Student: The target is UPF0102 protein LiPW39_27, from the Patescibacteria group.

Target sequence: MPSEKRQFGDMGEERAVKFLEQKGYCVLDRNYRLKWGEIDIVAAKTSLLLGKIKEIIFVEVKAIDGFGSDGDLSLAAQNVHWRKQQRLIRAAKTYLAQKKISPEIPWRIDVMLVVFNPASGLAKIEHLENAVWGK

Starting minibinder: MFYYLVGILRVGKYEFIIIVQLRPKDEPPQPSLTEEELKKFPKEVQEKVKKSAKKLVDEFEKKYPDEIKKNKDKAYVSLRISVVLVNQ

Structure prediction before any mutation:
């Protein structure tokens, strides 16, 4: 993120983690970084009785500043470029191999939009589940 | 494959988040502001929201025409709207 929004991006990630935990996900990792790619959040659904991982989700967080002209639609986000999508898929596969996650465990990539209202300090989470399909 | 556009519309104390995406037909629908809920807003707000939603859908369809056509048996263009009240 550009430096003017450094604090903004950290706030977005914190809100996304809280939202995922409230939805019953266990956050496994944050800011998983490779030389050629990164994943903002890695989370899992686990079985309650055994603590077994049932599904892995890889999350890209997009913090959105709700500033704009009153009354006019502003384009706030759109799909990531093809190259970034490929880096996300590669990073996800690298994570699964590195952590020795069973290939039978399903996984997906989600996008979480964190839309801040700077006047109120509130944020609205929009969770775009399974945002990369056909992989 | 990510196929989505997100727009923000501010009208007075309301902020509308408008999301258009290509979604699989077999996934559960995600919550959206209903027509009945939209009718509770002032008429000027209703008109701006409807106009903005149409504009975003049109832009999405112009951006991804081949993807929509290629996947029409298994996916659809989804429009959803959520609202945040800034003075709560």

Tutor: The structures are predicted, and every verdict on binding is computed from them rather than measured.

Student: The first round changes the binder's K to E at position 74 and V to L at position 86. K74 grazes target W133, and V86 rests against target N117. Would you expect these edits to help the binder engage?

Tutor: No, predicted engagement seems unaffected, so the starting design remains our reference, the one we edit and compare against. E74 has no stable contact, while L86 meets N117 much as valine does.

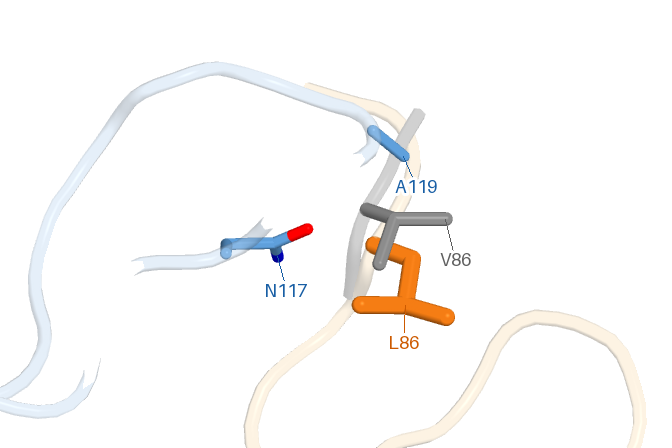
V to L at position 86, with the old side chain gray, the new one orange, and target N117 and A119 blue. Each close-up shows one of several predicted models, with close polar atoms joined by dashes; the description keeps to bonds found in a majority of the models.

Student: Binder Y4 lies against target A77, Q78, N79, V111 and L128, with hydrogen bonds to the Q78 and N79 backbones. Binder E27 hydrogen-bonds to target N130. How's binding affected by Y to W at position 4 plus E to T at position 27?

Tutor: It isn't, really, in the prediction, and the reference stands. W4 loses the hydrogen bonds and V111 but reaches target K62 and L113, while T27 only brushes N130. The broader ring may make up for the lost bonds.

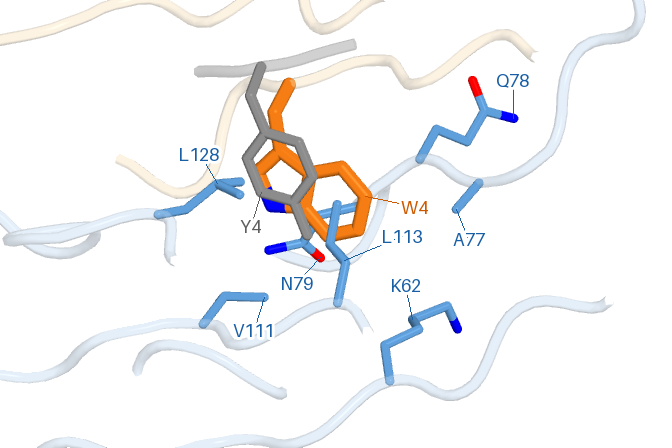
Y to W at position 4, among target K62, Q78, N79, L113 and L128.

Student: Binder I18, on the second strand, just reaches target L73. I to F at position 18: keep or toss, binding-wise?

Tutor: Either, as modelled binding is unaffected, so the reference retains isoleucine. F18 settles against L73, but binder L9 loses its hold there, perhaps an even trade.

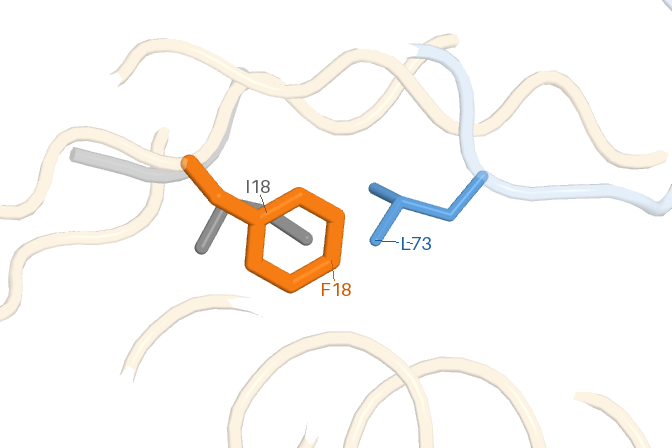
I to F at position 18, beside target L73.

Student: Would you expect Y to H at position 4 with K to Q at position 48 to help? Y4 spans target A77 to N79, V111 and L128, while K48, on the second helix, skims target G71.

Tutor: No, the pair is predicted to hinder engagement and is dropped. H4 keeps Q78 and the N79 backbone bond but loses A77, V111 and L128. Q48 still skims G71. Lost hydrophobic contact is a plausible cause, though the edits aren't separated.

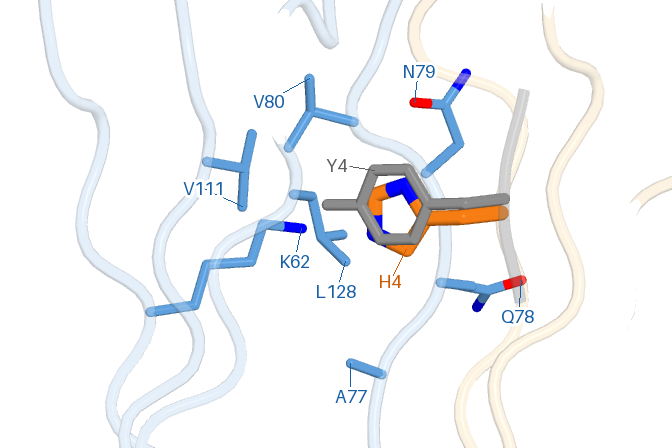
Y to H at position 4, with target A77, Q78, N79, V111 and L128.

Student: Binder F2 nestles among target residues including V80, L88, I109, V111, A131 and V132, and its backbone bonds to N79 and Q85. How's binding affected by F to Q at position 2?

Tutor: Hardly at all in the model, and the reference keeps F2. Q2 retains only A131 and the Q85 bond, while binder M1 now leans on Q85. The ring seems less important than its many neighbours suggest.

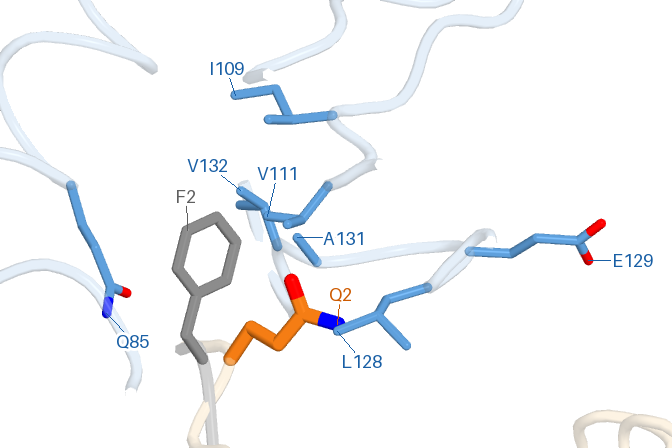
F to Q at position 2, near target Q85, V111, A131 and V132.

Student: Take Y to R at position 4 and E to N at position 27, replacing the ring beside target A77, V111 and L128 and the partner of target N130. Keep or toss?

Tutor: Toss; predicted binding worsens. N27 still bonds to N130, but R4 holds only V111 and loses tyrosine's hydrogen bonds. That suggests a charged side chain suits this largely nonpolar patch poorly, although N27 could contribute.

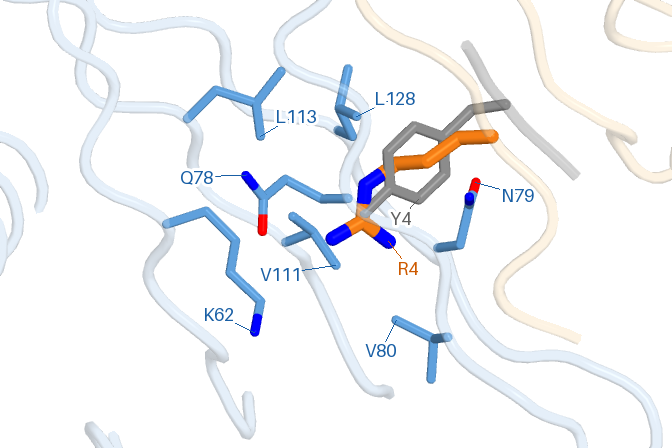
Y to R at position 4, amid target Q78, N79, V111 and L128.

Student: Binder E15 lightly touches target G66, V115 and N117, and binder R80 forms a salt bridge with target E126. Would you expect E to L at position 15 and R to K at position 80 to help?

Tutor: Yes, they should help, by the prediction, and both enter the reference. L15 sits against G66, K80 preserves the salt bridge, and binder I19 gains target L113. Leucine may lie against that surface more easily than a water-loving carboxylate, but neither edit can take sole credit.

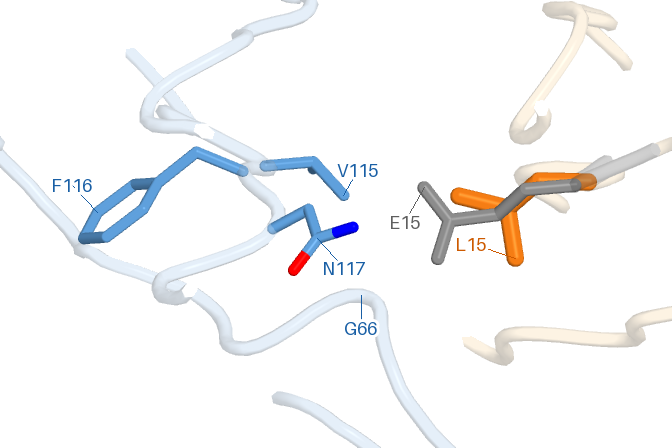
E to L at position 15, by target G66, V115 and N117.

Student: In this reference, binder G12 bonds through its backbone to target D70, and V86 has no lasting contact. How's binding affected by G to S at position 12 with V to L at position 86?

Tutor: It isn't, really, as modelled, so neither carries forward. S12 loses the bond and L86 grazes target N117. Binder R10 now touches D70, possibly compensating.

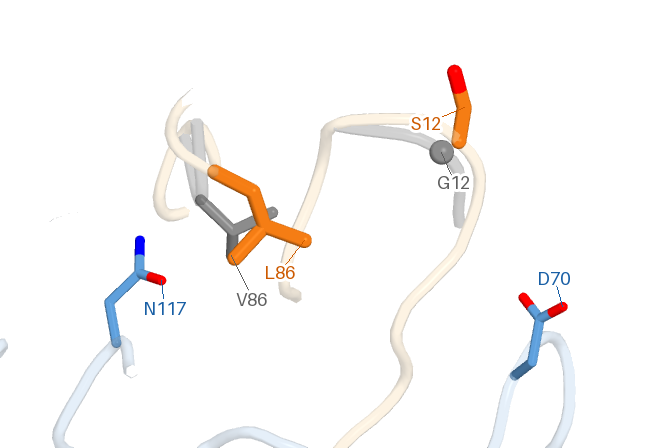
G to S at position 12 and V to L at position 86, with target D70 and N117.

Student: Binder G7, on the first strand, skirts target L73 through A76. G to M at position 7: keep or toss?

Tutor: Toss; computed binding worsens. M7 only brushes S74 and L75, and the backbone bonds from binder Y4 to target N79 and binder M1 to target W133 disappear. The added bulk may disturb how the strand lies along the target.

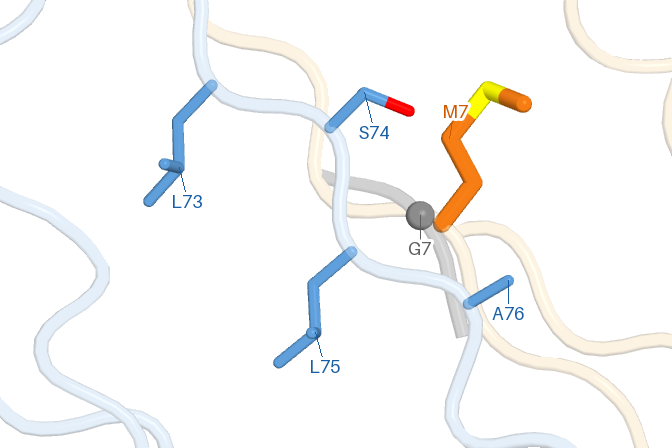
G to M at position 7, alongside target L73 through A76.

Student: Would you expect V to L at position 86 to help on its own, given that the valine has no regular target partner?

Tutor: No, engagement seems unaffected in the model, and valine stays. L86 makes only glancing contact with target N117, so this loop position appears to offer leucine little.

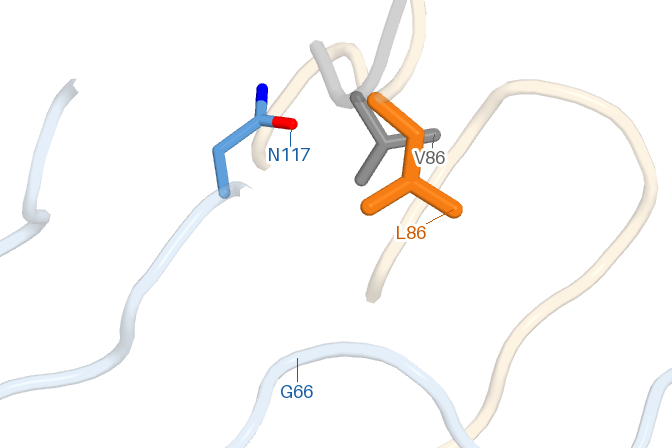
V to L at position 86, near target G66 and N117.

Student: Binder Y4 now contacts target A77, Q78 and N79, including the backbone bond, and L5 lies against target L75 and Q78. How's binding affected by Y to L at position 4 and L to N at position 5?

Tutor: Positively, the prediction says, and both join the reference. L4 rests on target L128, while N5 merely skims A77 to N79. Binder V6 gains target A76, and binder I8 gains target V115. The strand may seat better overall despite losing some hydrogen bonds, though this round can't divide the credit.

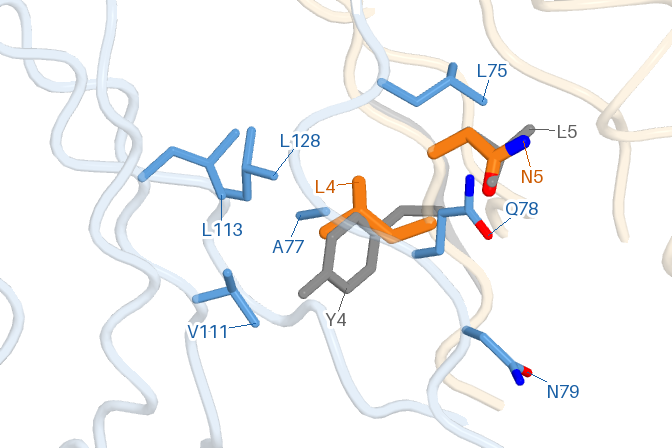
Y to L at position 4 and L to N at position 5, with target L75, Q78, N79 and L128.

Student: L to F at position 4, replacing that leucine on target L128: keep or toss?

Tutor: Toss; binding is expected to worsen. F4 reaches target K62, A77 to N79 and V111 and restores the N79 backbone bond, but it leaves L128, and binder V6 loses target A76. Leucine's shape apparently fits this strand better, even with fewer contacts.

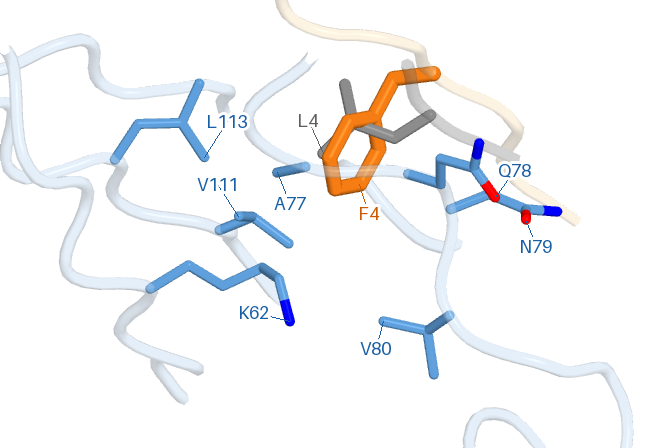
L to F at position 4, among target K62, A77, Q78, N79 and V111.

Student: Binder F2 touches target V80, Q85, V111, A131 and V132, and A75, on the third strand, lies against target W133. Would you expect F to A at position 2 with A to Y at position 75 to help?

Tutor: No, they should hinder engagement according to the model, so both are discarded. A2 has backbone bonds to target N79 and Q85 but packs only against V132. Y75 meets W133, while binder M1 and P24 lose their packing there. Tyrosine may crowd them out, though removing the F2 ring could also matter.

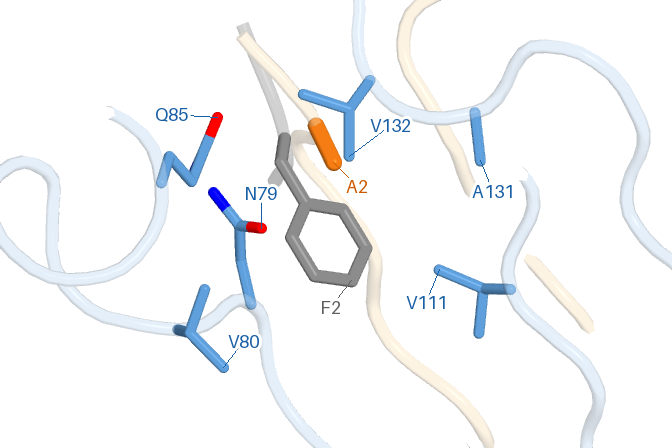
F to A at position 2, by target N79, Q85, V111 and V132.

Student: Binder V84, also on the third strand, currently has no consistent target contact. How's binding affected by V to A at position 84?

Tutor: Positively, in the prediction, and A84 goes into the reference. It fits against target K124. The smaller side chain probably lets the strand and that lysine approach more comfortably.

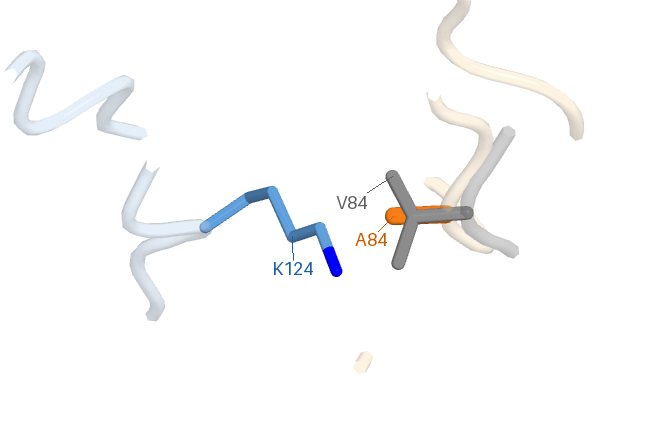
V to A at position 84, beside target K124.

Student: Binder G12 has its backbone bond to target D70, and N87 grazes target L122. G to S at position 12 with N to E at position 87: keep or toss?

Tutor: Either. Predicted binding is unaffected, so the reference is unchanged. S12 only brushes D70, and E87 stays at the fringe of L122. The D70 bond again looks dispensable.

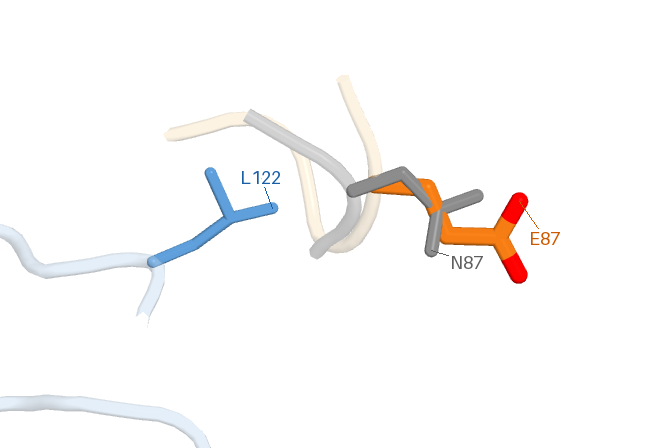
N to E at position 87, near target L122.

Student: Would you expect A to M at position 75, where the alanine sits against target W133, to help?

Tutor: No, it is predicted to hinder engagement, and alanine stays. M75 still contacts W133, but binder L22 loses its backbone bond to that residue, and binder R23 its bond to the backbone of target E129. As with tyrosine, extra bulk seems to displace the neighbours, and here the edit stands alone.

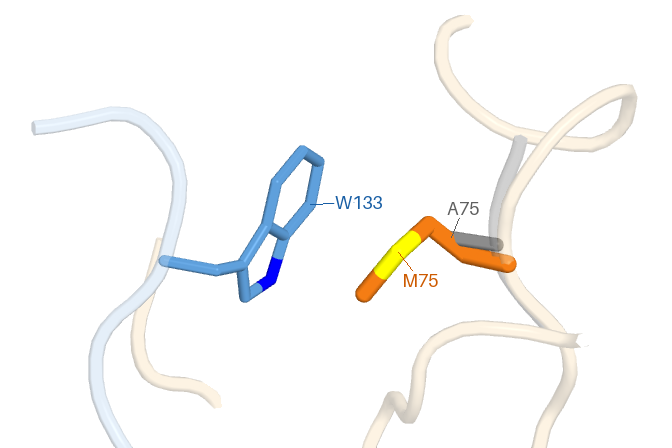
A to M at position 75, next to target W133.

Student: Binder F2 contacts target Q85, V111, A131 and V132, while V83 just reaches target K124. How's binding affected by F to E at position 2 and V to E at position 83?

Tutor: Negatively, by a large predicted margin, so neither is kept. E2 holds only Q85, and E83 still scarcely meets K124. A charge beside the target's hydrophobic patch may be costly, and glutamate may also destabilize the third strand, since it favors strands less than valine does. Either edit could be responsible.

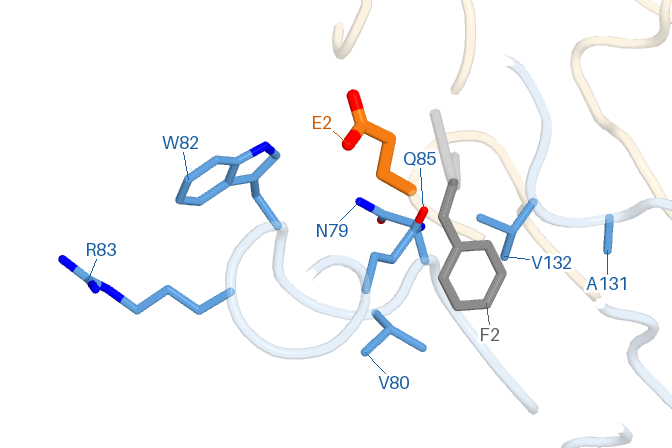
F to E at position 2, with target Q85, A131 and V132.

Student: Which design comes out best overall?

Tutor: The one carrying Y to L at position 4, L to N at position 5, E to L at position 15, R to K at position 80 and V to A at position 84. Its predicted binding is far better than the starting design's, and its interface is modelled with confidence.

Final sequence: MFYLNVGILRVGKYLFIIIVQLRPKDEPPQPSLTEEELKKFPKEVQEKVKKSAKKLVDEFEKKYPDEIKKNKDKAYVSLKISVALVNQ

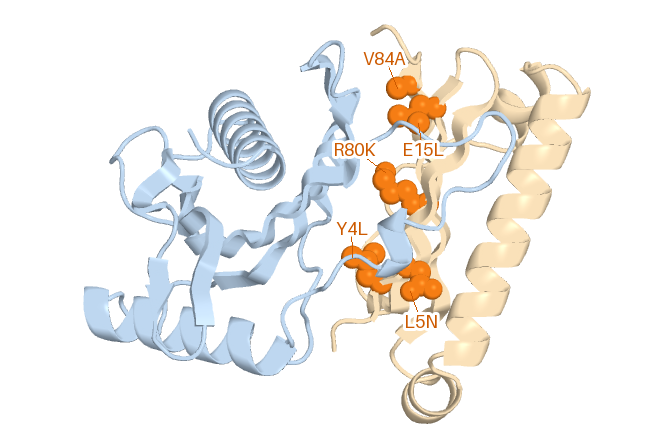
The final complex, with the target pale blue, the binder pale orange and the side chains that differ from the start as orange spheres.

Student: So what does this target want from a binder?

Tutor: The predictions favor aliphatic side chains laid across the target's strands. Binder L4, V6, I8, I17 and I19 together cover target L113, V115 and L128, with binder L15 beside target G66. Backbone bonds tie binder I8 and R10 to target S74 and G71, while a positive charge at position 80 and a serine at 82 pair with target E126. Small residues are favored at close approaches: alanine at 75 against target W133, alanine at 84 against target K124, and glycine at 7.

They argue against bulk at binder positions 7 and 75, and against replacing L4 with phenylalanine. Paired edits also cast doubt on histidine or arginine at 4 and glutamate at 2 or 83, although neutral glutamine is tolerated at 2. Overall, they favor a side chain that lets its neighbours fit over one that simply touches more of the target.